Scientist: This site on lysozyme g from flatfish (Pleuronectoidei) mixes greasy side chains with acids and arginines. How does a nanobody cover the nonpolar parts while accommodating the charges?

The target is MTYGGIVVITDSGASWHTAEHYKLTCQGVDACRTIAKTHSERIRNYKTEIEGVGRIYGIESTLTAAISSRESRARYVVHDGWEDWNPSRQAYNAWGLMQVDVNPNGGGHTARGEWDSVEHLCQATEILVYFIDQIRKKISDLSKEQQLKGAIAAYNAGDRKVHSYAKVEENTTGIDYSDDGVGRAEWYEHNRFNG

The starting nanobody, numbered sequentially rather than by an antibody scheme, is QVQLVESGGGLVQAGGSLRLSCAASESISSFYFVGWFRQAPGPEREFVATIFLDDGAAYYRNSVKGRFTISRDNAKNTVYLQMNNMKPEDTAVYYCAAARKRYSLLSKGYDYWGQGTQVTVSS

Co-folded model of the target and the binder:
């Protein structure tokens, strides 16, 4: 594995805040698995593109599926693929299945491709790979698995807000982004989005 | 040095078809993938299609799915782009590109580029 194995990463699943957002009565690992299952039919529609991206970048396809599930519920988000309205910019900050950040004061990316395309997924995956490299340089003595989990957190919060592995979630949305992401990816690994 | 030479461009009416060829100066099996990009007036080359040369798996931009087909002929060291049901928005210079390394399906991941062939679709 170029970037470590997703199924061997220890995770605590979705926080109660994330679970409540999905109107679940459970939290933790049971919640993230329920959410992953709920989105699995939609994820299947993009299986070809997700697998193509995995062939190039060495990122497990199940992680790409999990981030798409967390970021957009694996669907066409309500504003023509855009989300995260910023009133002061009069513009949306996030594009596509994996919600690439185009905010000049944030990720600063230029959106590439259609919202569900192989181009979009490639762009988003390259951002994740960039964060793996940044976490490896920033925090010494991490395993490949720990680097990957740190990069999942950085995908949400930015690498500047990932200060240590022990507190990897402290600045992530729901304080669970990488735990939830890993938990969903593990579900997809064991249950494979079909097709 | 690897050379890629595109051919088959030209003028076509909307709804028509063209077939582009990309002839390589060496065996195309030495590449991981070969792709087509296009550039209309503007700063960026747009991904169109790519084919993995080990198993022939192909990937397309959404707007050309079902209309364009990328294929290869290993014996002729050539990759093709069959373009059907063409539309005015397909008008661009089309570039063939090849990757010897697995870095990206976006333009930066291709090591070798052709000079391009003009495709013009009239309404």
């Amino acid at each position: 594995m170029t970037y470590g194995g997703i199924v061997v990463i220890t995770d605590s699943g979705a926080s109660w805040h994330t679970a409540e957002h999905y109107k679940l009565t459970c939290q933790g690992v049971d919640a993230c698995r329920t959410i992953a299952k709920t989105h699995s039919e939609r994820i299947r529609n993009y299986k070809t593109e997700i697998e193509g991206v995995g062939r190039i970048y060495g990122i497990e396809s199940t992680l790409t599926a999990a981030i798409s599930s967390r970021e957009s519920r694996a669907r066409y988000v309500v504003h023509d693929g855009w989300e995260d309205w910023n009133p002061s910019r009069q513009a949306y900050n996030a594009w596509g299945l994996m919600q690439v950040d185009v905010n000049p004061n944030g990720g600063g990316h230029t959106a590439r491709g259609e919202w569900d395309s192989v181009e979009h997924l490639c762009q988003a995956t390259e951002i994740l790979v960039y964060f793996i490299d940044q976490i490896r340089k920033k925090i010494s003595d991490l395993s490949k698995e720990q680097q990957l989990k740190g990069a999942i957190a950085a995908y949400n919060a930015g690498d500047r807000k990932v200060h240590s592995y022990a507190k990897v979630e402290e600045n992530t949305t729901g304080i669970d982004y990488s735990d939830d992401g890993v938990g969903r990816a593990e579900w997809y690994e064991h249950n494979r989005f079909n097709g | 040095q690897v050379q890629l030479v595109e051919s088959g461009g030209g003028l076509v009416q909307a709804g028509g078809s063209l077939r582009l060829s990309c002839a390589a100066s060496e065996s195309i099996s030495s590449f991981y993938f070969v792709g087509w990009f296009r550039q209309a007036p503007g700063p960026e080359r747009e991904f169109v299609a790519t084919i993995f040369l080990d198993d022939g798996a192909a990937y397309y931009r959404n707007s050309v799915k079902g209309r364009f087909t990328i294929s290869r002929d290993n014996a002729k060291n050539t990759v093709y782009l069959q373009m059907n049901n063409m539309k005015p928005e397909d008008t661009a210079v089309y570039y063939c590109a090849a990757a010897r390394k697995r870095y990206s399906l976006l333009s930066k991941g291709y090591d070798y580029w052709g000079q391009g062939t003009q495709v013009t679709v009239s309404s």

Colleague: All the structures and interface effects here are computed, not measured. Initially, the binder's CDR3 lies against target I56, Y57 and the helix carrying E119, C122 and E126. CDR2 meets target R55, while framework residues make salt bridges nearby. Each mutant is compared with the template, the best design so far.

Scientist: What does F33G/Y59K/Y103M/L106I do?

Colleague: The modelled interaction gets much weaker, with no reliable pose. In the template, F33 in CDR1 covers target I56, Y59 in CDR2 covers T48 and G52, and L106 in CDR3 meets E119, C122 and Q123; Y103 is marginal. Removing three aromatic rings may cost too much packing, but no single substitution can be blamed.

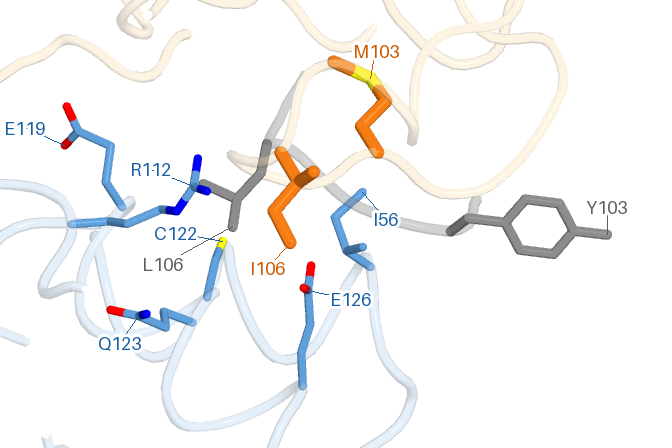
L106I and Y103M overlaid on the template's pose near target I56, E119 and C122, with old side chains gray, new ones orange and target residues blue. Each close-up shows one of several predicted models, with close polar atoms joined by dashes; the text counts only contacts that most of the models share.

Scientist: And S104E/L105Y, in CDR3?

Colleague: That greatly weakens the modelled interaction and leaves the pose uncertain. S104 normally hydrogen-bonds to target Y57 and E126, while L105 rests against I56 and C122. Glutamate could repel E126, and tyrosine could crowd its neighbours.

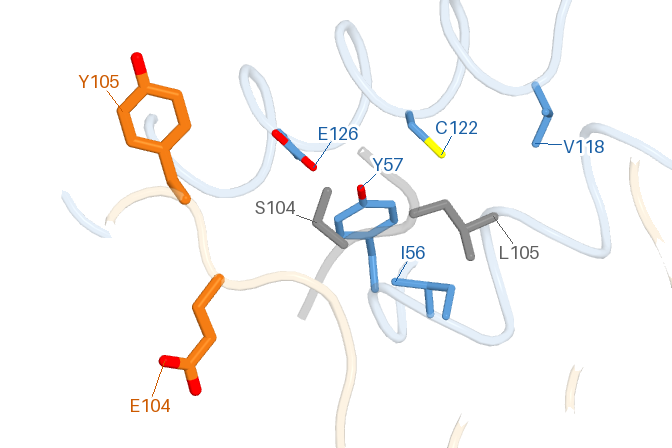
L105Y and S104E placed on the template's pose beside target I56, Y57, C122 and E126.

Scientist: What about F33Y/R102E/L105F/S107T?

Colleague: Again the modelled interaction is far weaker, without a dependable pose. F33 and L105 both cover target I56 in the template, R102 hydrogen-bonds to the backbone of R55, and S107 has no lasting partner. Two larger side chains around I56 might be hard to fit, though the cause is unresolved.

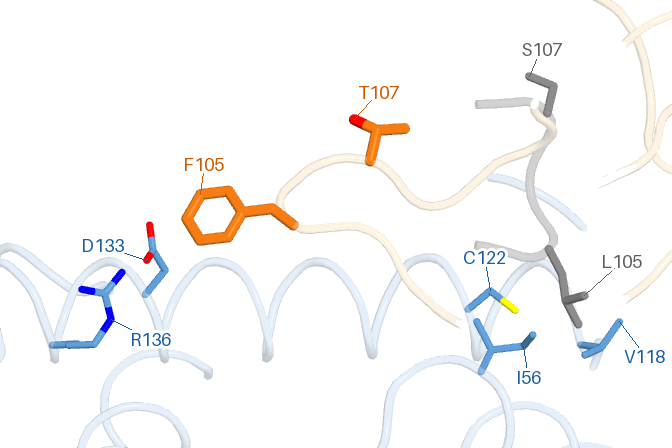
L105F and S107T superimposed on the template's pose near target I56, V118 and C122.

Scientist: How does F52W/D55E/Y59F/R102L fare?

Colleague: The modelled interaction is essentially unchanged. W52 keeps the contacts with target R55 and I56, while F59 keeps G52 but leaves T48. The binder loses the salt bridges from positions 54 and 55 to R55, and L102 trades a hydrogen bond for contact with I56. Nonpolar packing may offset the polar losses.

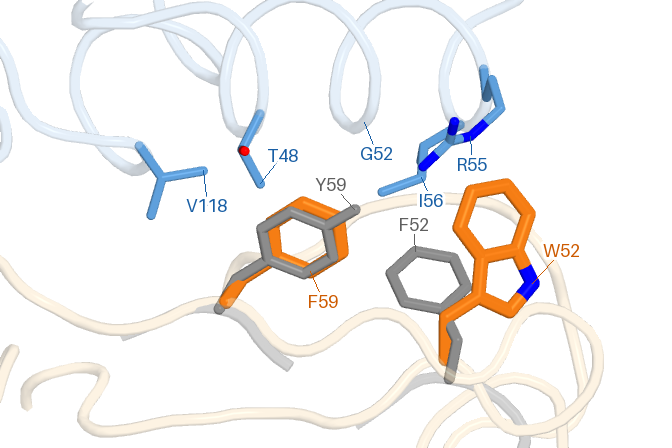
Y59F and F52W with target T48, G52, R55 and I56.

Scientist: What happens with Y32F/K108E?

Colleague: The modelled interaction gets stronger, and this becomes the template. Position 32 has no consistent contact before or after. In CDR3, position 108 switches its salt bridge from target E126 to R112; L106 also reaches R112, while R102 loses its hydrogen bond. The new charge pairing plausibly helps, but it isn't tested alone.

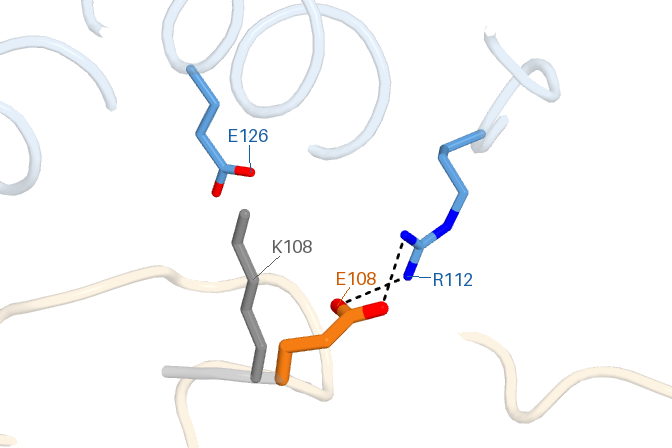
K108E with target R112 and E126.

Scientist: And S104P alone?

Colleague: It makes the modelled interaction much weaker, and no trustworthy pose emerges. Serine lies against target Y57 and hydrogen-bonds to it and to E126. Proline lacks the hydroxyl and restricts the backbone, so either lost bonding or a distorted loop could be responsible.

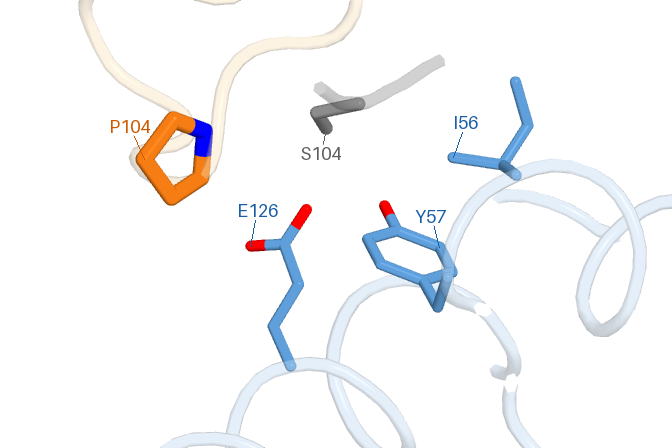
S104P set onto the template's pose near target I56, Y57 and E126.

Scientist: What does Y103R do next door?

Colleague: The modelled interaction stays about level. Tyrosine only grazes target I56 and Y57, and arginine merely grazes those and E126. The added charge finds no firm partner, and Y103 stays.

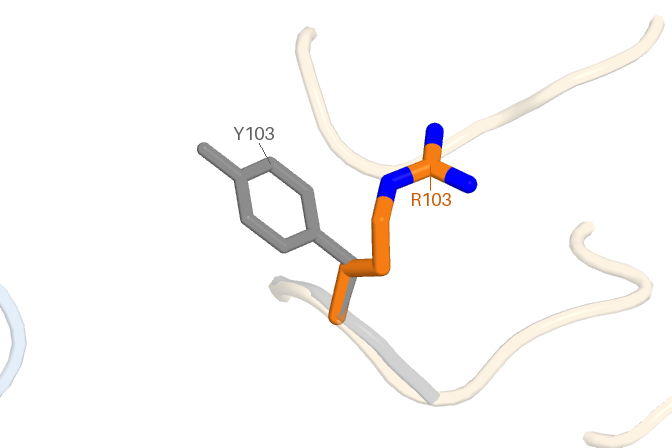
Y103R, with no target residue close enough to draw.

Scientist: How about F52I, in CDR2?

Colleague: This strengthens the modelled interaction and is carried forward. Isoleucine keeps contact with target R55 but gives up I56. Meanwhile, binder R102 gains hydrogen bonds to the backbone of both, and L105's backbone bonds to Y57. The smaller side chain may let CDR3 settle more closely.

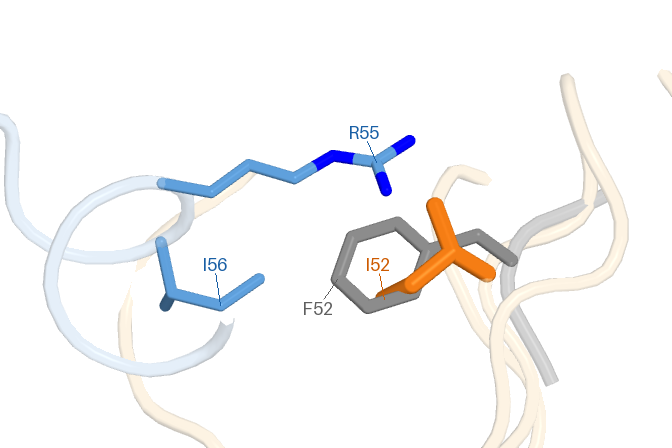
F52I beside target R55 and I56.

Scientist: What comes of F33L/Y103R/L106F/S107P?

Colleague: The modelled interaction grows stronger, so all four enter the template. L33 still covers target I56, now joined by binder F32. This time R103 lies against I56 and Y57 and takes over R102's hydrogen bonds to the backbone of R55 and I56. F106 adds E126 to leucine's contacts, and L105 gains V118 and E119. Position 107 still only brushes R112, and D54 loses its salt bridge. Since Y103R alone makes little difference, arginine's role seems to depend on its surroundings.

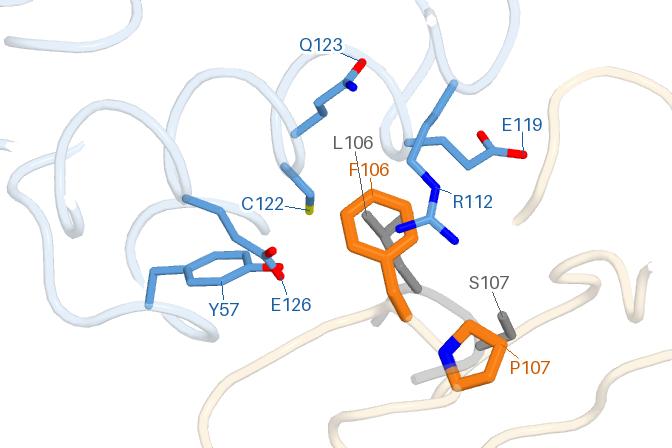
L106F and S107P near target R112, E119, C122, Q123 and E126.

Scientist: And F32Y/D55I/Y59G/F106I?

Colleague: The modelled interaction weakens sharply, with no credible pose. These substitutions disturb F32 against target I56, D55's salt bridge to R55, Y59 over T48 and G52, and F106's broad contact from R112 to E126. Like the first mutant, this combines isoleucine at 106 with loss of the ring at 59, so those suspects can't be separated.

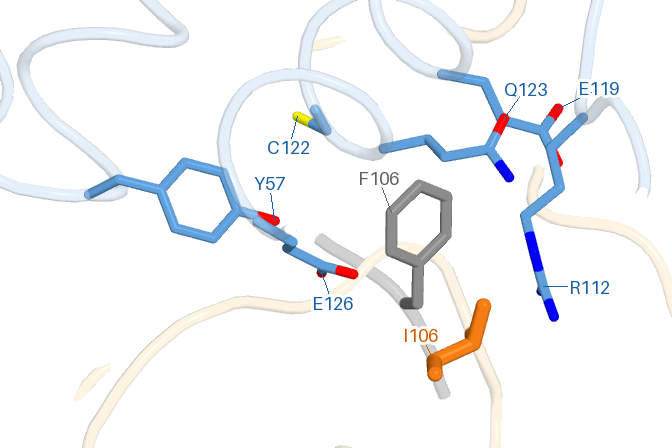
F106I with target R112, E119, C122 and E126.

Scientist: What about L105F/E108L?

Colleague: The modelled interaction gets weaker. F105 keeps the backbone bond to target Y57 and gains packing against I56 and Y57, but leaves E119. L108 cannot form the salt bridge to R112 and finds no replacement. That loss may contribute, even though D54 regains its bridge to R55.

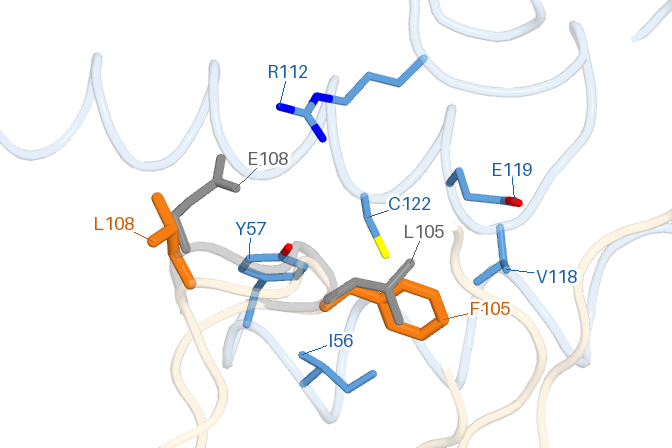
L105F and E108L near target I56, Y57, R112 and C122.

Scientist: How does Y59W/R103T/P107M/E108Y compare?

Colleague: There is little change in the modelled interaction. W59 extends to target R55 and V118 and hydrogen-bonds to T48's backbone. Y108 exchanges the R112 salt bridge for a hydrogen bond to E126, while binder E44 picks up R112. T103 loses arginine's hydrogen bonds, though R102 recovers one, and M107 has no stable contact. Gains and losses appear to balance, and the template stays.

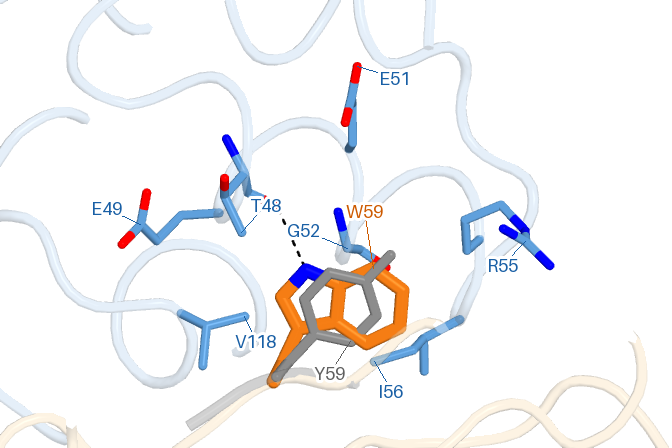
Y59W with target T48, G52, R55 and V118.

Scientist: And the charge reversal K101E?

Colleague: The modelled interaction holds about steady. Neither side chain at this CDR3 position keeps a target contact, which probably explains the indifference. K101 remains.

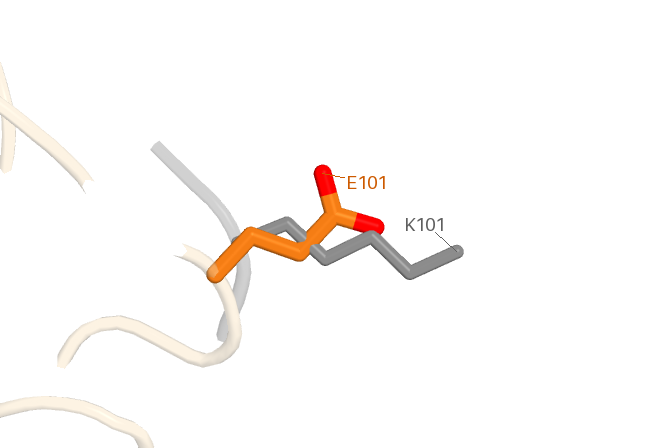
K101E, with no target residue near enough to show.

Scientist: What does A57N/Y59F/S104K/L105F do?

Colleague: It weakens the modelled interaction. Binder position 57 still just skims target R55, F59 adds E49, and F105 adds packing against I56 and Y57. However, K104 loses serine's contact with Y57 and hydrogen bond to E126, forming no salt bridge instead. I suspect that outweighs the gains, which include new hydrogen bonds from R103.

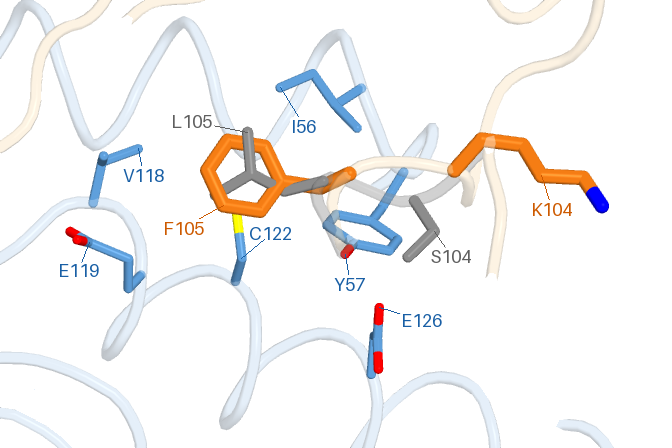
L105F and S104K near target I56, Y57, C122 and E126.

Scientist: What follows from R103M/F106E?

Colleague: A much weaker modelled interaction. M103 loses the hydrogen bonds to the backbone of target R55 and I56. E106 gives up the ring's helix contacts and sits near the like-charged E126. It bridges to R112, but E108 loses that same bridge. With T103 tolerated earlier, the acid at 106 is the likelier cause, though it isn't isolated.

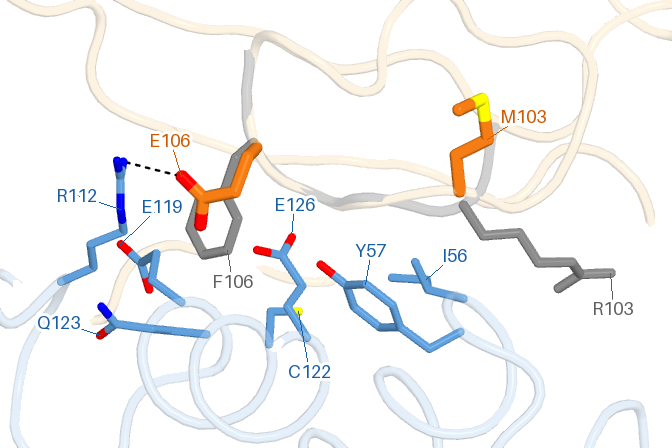
F106E and R103M with target I56, Y57, R112 and E126.

Scientist: And L105F/F106L?

Colleague: The modelled interaction is about as strong as before. F105 loses target E119 and the backbone bond to Y57 but reaches G52, V53 and I56. L106 retreats from Q123 and E126, and R102 regains a hydrogen bond to R55. One side chain growing as its neighbour shrinks may roughly preserve the coverage. The template is kept.

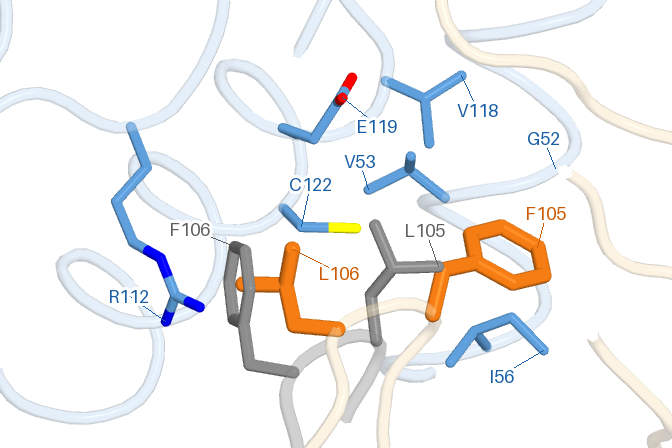
L105F and F106L among target G52, V53, I56, R112, E119 and C122.

Scientist: Which design comes out best overall?

Colleague: The one carrying Y32F/F33L/F52I/Y103R/L106F/S107P/K108E. Its modelled interaction is far stronger than the starting nanobody's, and its interface is predicted with confidence.

Its sequence is QVQLVESGGGLVQAGGSLRLSCAASESISSFFLVGWFRQAPGPEREFVATIILDDGAAYYRNSVKGRFTISRDNAKNTVYLQMNNMKPEDTAVYYCAAARKRRSLFPEGYDYWGQGTQVTVSS

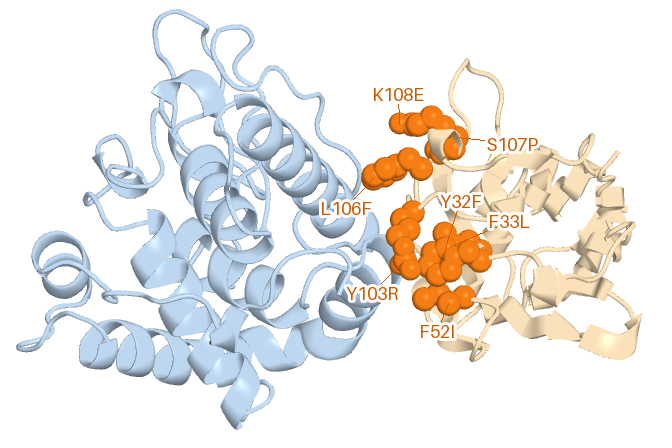
The final complex, with the target pale blue, the binder pale orange and side chains that differ from the start as orange spheres.

Scientist: So what does this target want from a binder?

Colleague: The predictions favor nonpolar packing supported by well-placed polar groups. Binder F32 and L33 cover target I56, I52 meets R55, and an aromatic ring at 59 covers G52. L105 and F106 lie across the helix around C122, with framework F47 against V118 and E119. Small, polar S104 bonds to E126, while R103 can engage the backbone of R55 and I56.

Around these, binder D55 and E108 pair with target R55 and R112, R61 and K65 pair with E119 and E49, and N62 hydrogen-bonds to E114 and D116. The framework contacts are never varied, and the acids can be exchanged when other contacts compensate.

The clearest thing to avoid is proline at 104. On evidence from combined substitutions only, the predictions also disfavor charged residues at 104, glutamate or isoleucine at 106, and loss of the ring at 59.